Binder design against the FimD/PapC C-terminal domain

The target is a FimD/PapC C-terminal domain-containing protein from Gammaproteobacteria. The site consists mostly of strands, where valine, leucine and aromatic side chains lie among serine, threonine, asparagine and glycine. A helical, 64-residue minibinder has to cover the nonpolar patches without leaving the polar groups between them buried and unpaired. Every structure and outcome described here is computed, not measured.

Target sequence: MSYVDFHVIRTRRVLVDVKDVENKPLPYGASVFDAAGNFVTVVGNKGSVFISDAAESNKLDVQVSGKTICSFPLSLPAQAGTSGLYETADAVCR

Starting binder sequence: SDEREVIFHYVFEQVLQEVKERGIRDREEIRDLVRDELRRISGNFKESEVDDILFVIMKHLKDQ

This is the structural model for those sequences.
Amino acid sequence: MSYVDFHVIRTRRVLVDVKDVENKPLPYGASVFDAAGNFVTVVGNKGSVFISDAAESNKLDVQVSGKTICSFPLSLPAQAGTSGLYETADAVCR
Amino acid sequence: SDEREVIFHYVFEQVLQEVKERGIRDREEIRDLVRDELRRISGNFKESEVDDILFVIMKHLKDQ
Repeated sequence: MSYVDFHVIRTRRVLVDVKDVENKPLPYGASVFDAAGNFVTVVGNKGSVFISDAAESNKLDVQVSGKTICSFPLSLPAQAGTSGLYETADAVCR
Repeated sequence: SDEREVIFHYVFEQVLQEVKERGIRDREEIRDLVRDELRRISGNFKESEVDDILFVIMKHLKDQ
């Protein structure tokens, strides 16, 4: 494995399985913004949210039609143990 | 599967960046970009995956 491989870039990539407070998936295609208001990604199938450069502590806002419908925190361990190219997490969007 | 969701998001990010940089807005041109990128990454893919990614790209561009 070469030091120029993608996973040596040291970004933390996280696939988050997000549900609302009723344990239902978020709306497909909803927009996800960080605490600074920057667009991050969209909600994929079954509530998945992939964050390609996550911090150890994150707060994500989920928006539909320009309105925040809920938010979820994402906290990662200080040191990632990895068995692949990304980490996984669960979150509840409140 | 988790791999399909990661591929979905990767293709979304790559195509969205390209269409914004090049000013592409034509739905069928964007569809071809999605299909090409998905083919490059996955090899095996369903056309429904192309449609799904295209949908969220077009929705995002409309909402801008």

The starting design, which meets the target through helices 1 and 3, serves as the current lead at the outset. Changes are always to the binder, and the residues they contact belong to the target.

Design 1. Glu3 to Phe in helix 1 is paired with Asp52 to Tyr in helix 3. Glu3 grazes target Tyr86, and Asp52 hydrogen-bonds through its backbone to Tyr28. Predicted binding is greatly reduced. No reliable pose emerges, so neither new aromatic ring can be singled out as the cause.

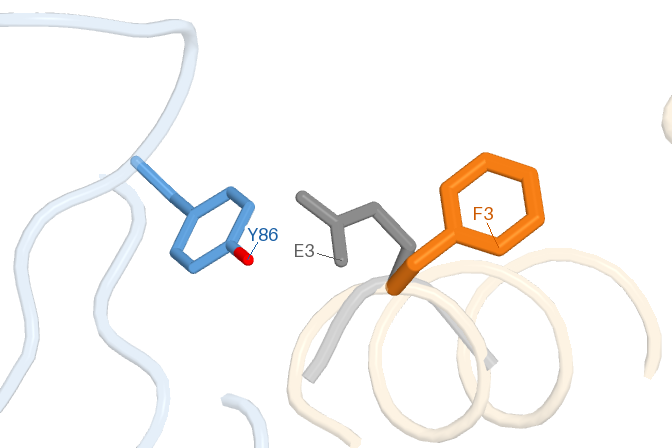
Glu3 to Phe near target Tyr86, overlaid on the earlier pose, with the old side chain gray, the new one orange and target residues blue. Only one of the repeated predictions is pictured each time, with dashes for its possible hydrogen bonds; the discussion ignores those that don't recur across predictions.

Design 2. Asp2 to Lys and Arg22 to Lys both fall in helix 1, where Asp2 rests on target Leu15 and Arg22 has no lasting contact. Predicted binding is essentially unchanged. Lys2 still rests on Leu15 and Lys22 remains free, suggesting that charge matters little at position 2.

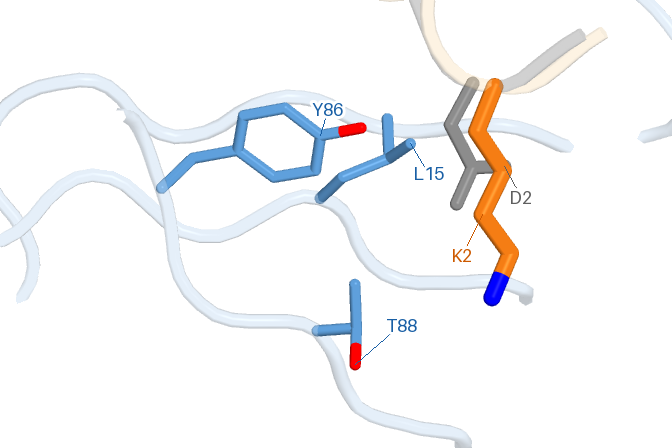
Asp2 to Lys, with target Leu15, Tyr86 and Thr88.

Design 3. Val6 to Leu enlarges a helix 1 side chain that lies against target Phe50 and Tyr86. This leaves predicted binding about the same. Leucine keeps both partners, and binder Asp2 gains a hydrogen bond to Tyr86. The aromatic patch seems to accept either aliphatic residue.

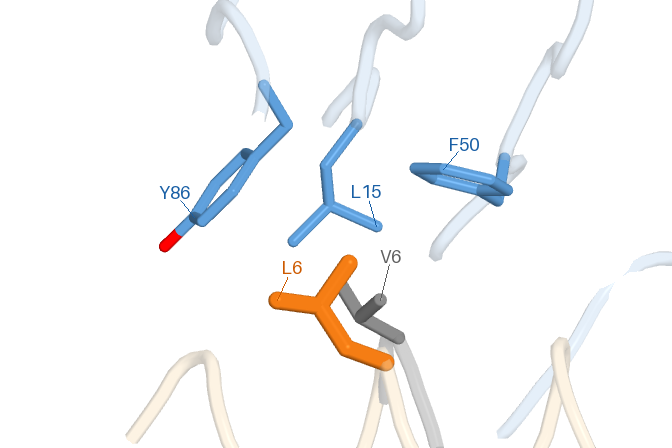
Val6 to Leu, with target Leu15, Phe50 and Tyr86.

Design 4. Asp2 to Lys comes with Glu3 to Asn, replacing the acids that touch target Leu15 and brush Tyr86, respectively. Predicted binding is effectively unchanged. Lys2 keeps Leu15, while Asn3 hydrogen-bonds to Tyr86. Near the helix end, such a bond may be worth little more than the bond to water it replaces.

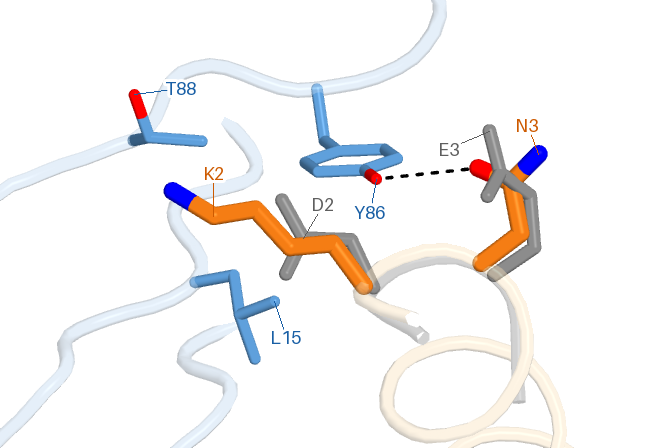
Asp2 to Lys and Glu3 to Asn, with target Leu15, Tyr86 and Thr88.

Design 5. The changes are Glu5 to His and Phe55 to Val. Glu5 lies against target Leu15, Asn45 and Ser48, hydrogen-bonding to Ser48 and the Asn45 backbone; Phe55, in helix 3, leans on Tyr28. Predicted binding is sharply reduced, and the binder has no dependable placement. Histidine might fit the polar patch poorly, but the changes cannot be separated.

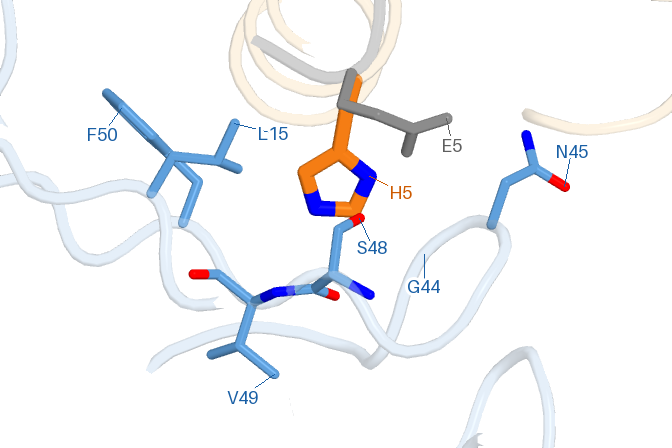
Glu5 to His, overlaid on the earlier pose, with target Leu15, Gly44, Asn45, Ser48, Val49 and Phe50.

Design 6. Gln14 to Ala alters a helix 1 residue with no persistent target contact, and Phe55 to Asp removes the ring against target Tyr28. Predicted binding is improved, and this becomes the current lead. Neither new residue holds a contact, so the interface does not explain the gain, though the ring at 55 is evidently dispensable.

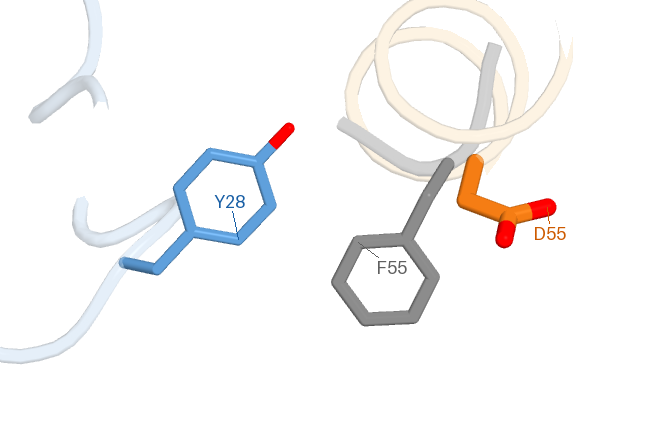
Phe55 to Asp, with target Tyr28.

Design 7. Glu13 to Tyr and Leu16 to Gln sit about a turn apart in helix 1. Glu13 only skims target Thr41, Phe50 and Ser52, as Leu16 does Phe39. The pair reduces predicted binding. Tyr13 lies on Thr41 and hydrogen-bonds to it and to the Phe50 backbone, while Gln16 loses touch with the target. The new bonds may not repay the loss of a nonpolar neighbor for Phe39, although either change could be responsible.

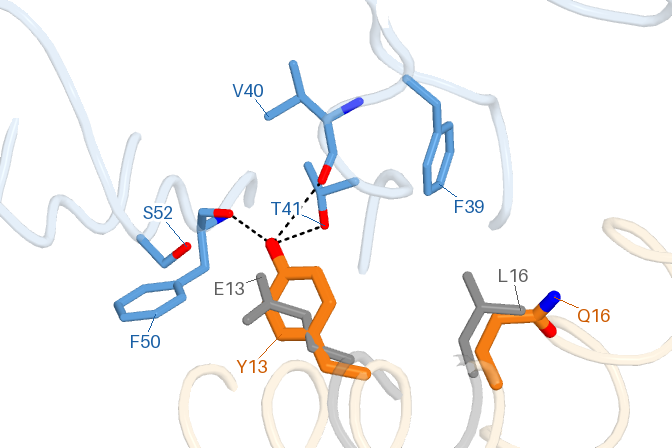
Glu13 to Tyr and Leu16 to Gln, with target Phe39, Val40, Thr41, Phe50 and Ser52.

Design 8. Phe8 to Trp is made alone, at a helix 1 position covering target Tyr28, Val42 and Gly44. Predicted binding is greatly improved, giving a new current lead. Trp8 keeps those partners, reaches Asn45 and hydrogen-bonds to Tyr28. Binder His9 trades its bond to Thr41 for one to the Ser48 backbone, and binder Phe12 leaves Phe39. The indole probably suits this spot because glycine leaves room for a broad ring and the ring NH can pair with the tyrosine.

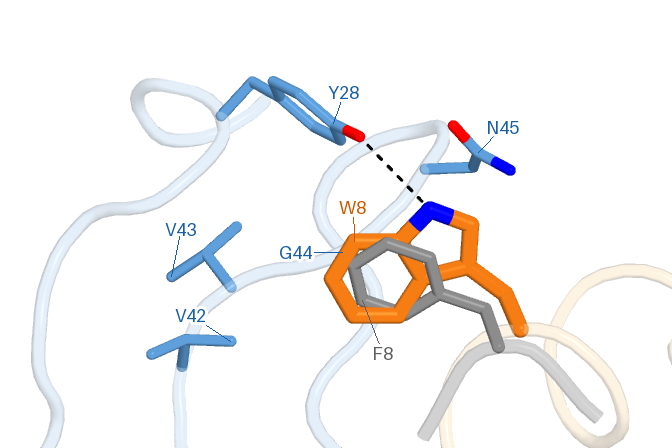
Phe8 to Trp, with target Tyr28, Val42, Val43, Gly44 and Asn45.

Design 9. Glu13 to Asn accompanies Val56 to Tyr. In the current lead, Glu13 hydrogen-bonds to target Ser52, and Val56 of helix 3 nestles against Tyr28, Gly29 and Val42. Predicted binding is much reduced. Asn13 only brushes Phe39, Val40 and Thr41. Tyr56 keeps the valine's partners, but binder Trp8 and Asp52 both lose their hold on Tyr28, which suggests crowding by the larger ring.

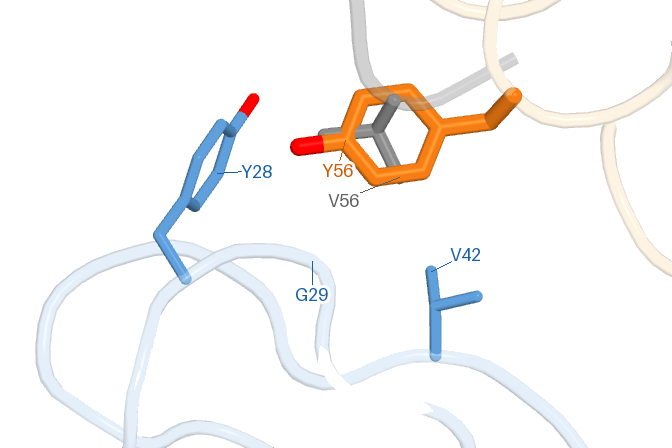
Val56 to Tyr, with target Tyr28, Gly29 and Val42.

Design 10. Helix 1 receives Asp2 to Asn, Trp8 to Met and Phe12 to Leu. Asp2 touches target Leu15 and Tyr86, Trp8 spans Tyr28, Val42, Gly44 and Asn45, and Phe12 covers Val42. Together they reduce predicted binding severely, leaving no credible pose. Loss of the indole is a likely contributor given design 8, but it is not isolated here.

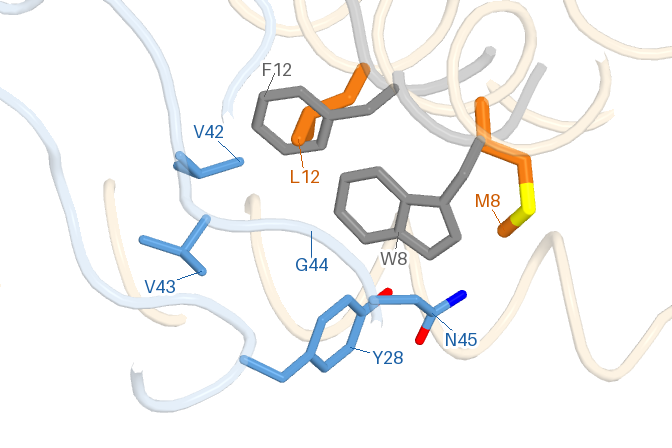
Trp8 to Met and Phe12 to Leu, with target Tyr28, Val42, Val43, Gly44 and Asn45.

Design 11. Glu5 to Asp shortens a side chain that now lies on target Leu15 and Ser48 and forms a salt bridge with Lys46. Predicted binding stays about level. Asp5 makes only glancing contact with Asn45, Lys46 and Ser48, so the bridge appears to contribute little.

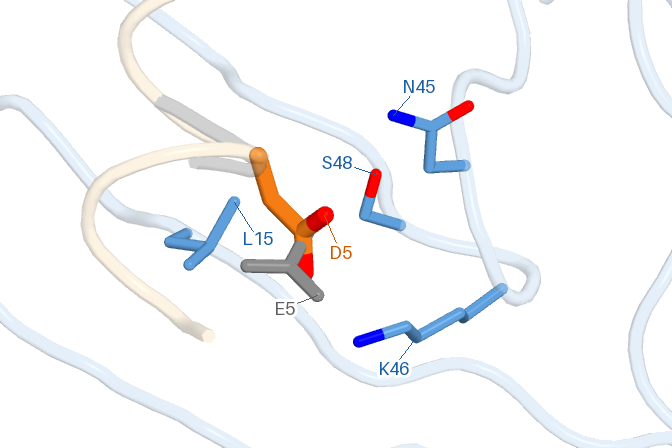
Glu5 to Asp, with target Leu15, Asn45, Lys46 and Ser48.

Design 12. Asp2 to Glu, Val6 to Ala and Val56 to Gln are combined. Asp2 meets target Leu15 and Tyr86, Val6 meets these and Phe50, and Val56 meets Tyr28, Gly29 and Val42. The result is strongly reduced predicted binding. Glu2 adds a hydrogen bond to Tyr86, but Ala6 retains only Tyr86 and Gln56 only Tyr28; binder Tyr10 also leaves Phe50. Thinner nonpolar packing on both helices is a plausible cause.

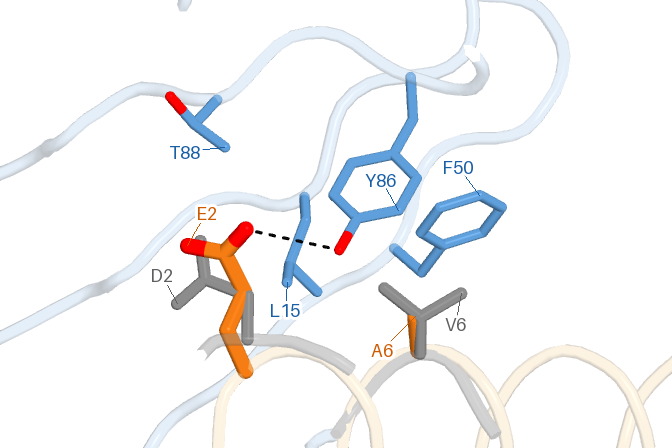
Asp2 to Glu and Val6 to Ala, with target Leu15, Phe50, Tyr86 and Thr88.

Design 13. Tyr10 to Glu and Glu13 to Met in helix 1 join His60 to Gln in helix 3. Tyr10 rests on target Phe50, Glu13 bonds to Ser52, and His60 rests on Phe39. With predicted binding improved, this takes over as the current lead. Glu10 forms a salt bridge with Arg13, while Met13 grazes Phe39, Val40 and Thr41. Gln60 hydrogen-bonds to Ser31 and lies against Phe39 and Val42. Binder Leu16 also settles on Phe39, and binder Glu5 bonds to Asn45. Better polar pairing may explain the gain, but no change earns the credit alone.

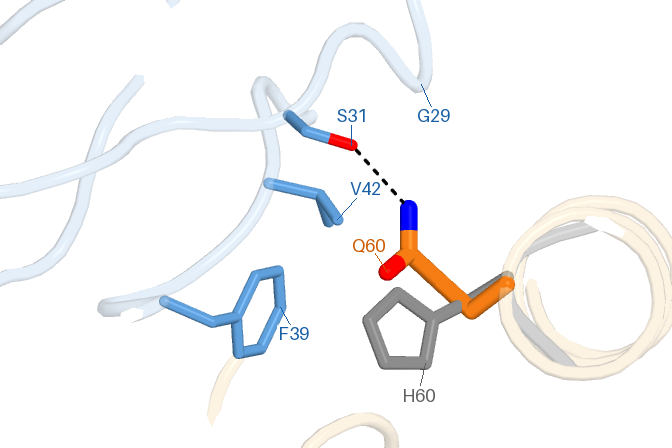
His60 to Gln, with target Gly29, Ser31, Phe39 and Val42.

Design 14. Asp2 to Leu and Glu10 to Phe replace the acids that contact target Leu15 and Tyr86, and Arg13, respectively. Predicted binding is reduced. Leu2 only skims Leu85 and Tyr86, and Phe10 lies on Phe50 with the salt bridge gone. Binder Glu5 shifts from Asn45 to Lys46. Position 10 may be better served by a charge than a ring, though Leu2 could share the cost.

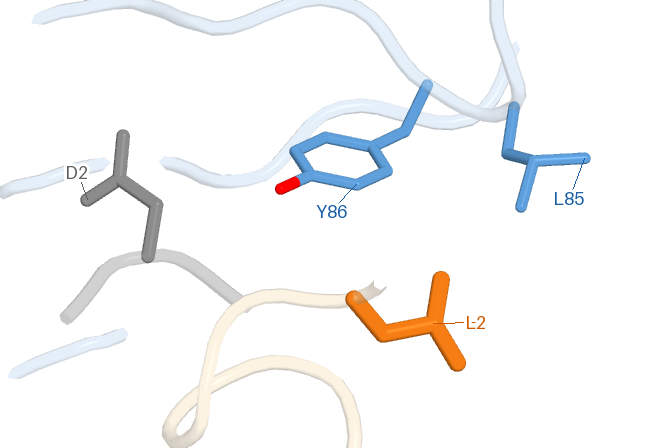
Asp2 to Leu, with target Leu85 and Tyr86 and the earlier binder overlaid on the new pose.

Design 15. Glu5 to Ser trims a residue that touches target Leu15 and hydrogen-bonds to Asn45 and Ser48. There is no appreciable change in predicted binding. Ser5 keeps Leu15 and a bond to Asn45, while binder Trp8 and His9 close in on Asn45 and Ser48, respectively. A small polar residue apparently suffices.

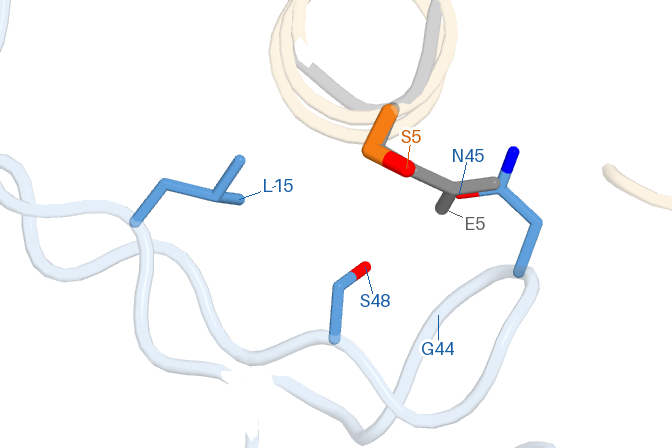
Glu5 to Ser, with target Leu15, Gly44, Asn45 and Ser48.

Design 16. Trp8 to Phe is joined by His9 to Phe. Trp8 bonds to target Tyr28 and covers Val42 and Gly44; His9 bonds to the side chain and backbone of Ser48 and lies on Val49 and Phe50. Predicted binding is reduced by a wide margin. Phe8 only grazes Tyr28, and binder Glu5 loses its bonds to Asn45. Phe9 spreads over Leu15, Val42, Gly44, Ser48, Val49 and Phe50 but cannot hydrogen-bond. Broader packing seems not to replace the lost polar pairing, though reversing design 8 could itself account for much of the drop.

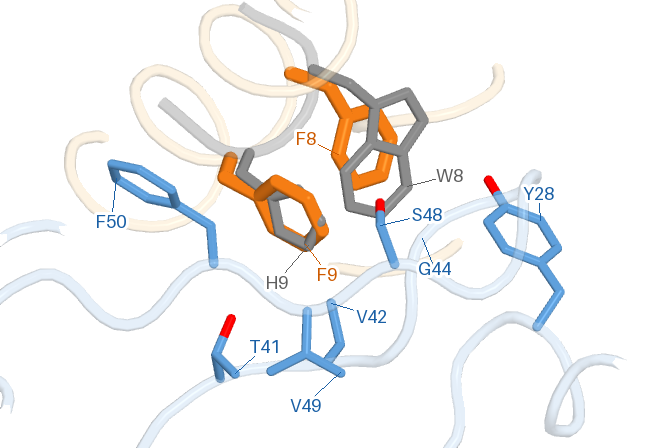
Trp8 to Phe and His9 to Phe, with target Tyr28, Thr41, Val42, Gly44, Ser48, Val49 and Phe50.

Design 13 is the best overall, with a confidently modelled interface and predicted binding greatly improved over the start. It carries Phe8 to Trp, Tyr10 to Glu, Glu13 to Met, Gln14 to Ala, Phe55 to Asp and His60 to Gln.

Final binder sequence: SDEREVIWHEVFMAVLQEVKERGIRDREEIRDLVRDELRRISGNFKESEVDDILDVIMKQLKDQ

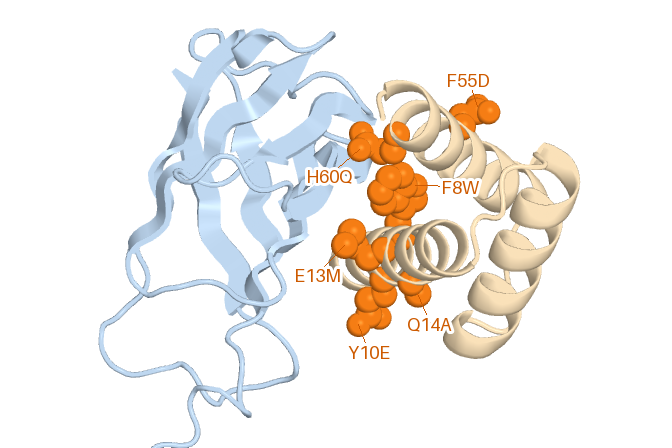
The final complex, with the target pale blue, the binder pale orange and side chains that differ from the start as orange spheres.

The predictions favor a helix 1 anchored by rings that can also hydrogen-bond. Binder Trp8, over target Tyr28, Val42 and Gly44, has the clearest support, and His9 beside it pairs with Ser48. Nonpolar residues surround them: valine or leucine at 6 against Phe50 and Tyr86, Phe12 on Val42, and Leu16 on Phe39. Helix 3 adds a compact Val56 and the Asp52 backbone at target Tyr28.

On evidence from combined changes, the predictions also favor Glu10 opposite target Arg13 and Gln60 beside Ser31. Binder position 2 tolerates aspartate or lysine, position 5 accepts glutamate, aspartate or serine, and position 55 needs no ring. The models argue against giving up the indole at 8 and, less directly, against a purely nonpolar ring at 9, alanine at 6, or a bulky or polar residue at 56.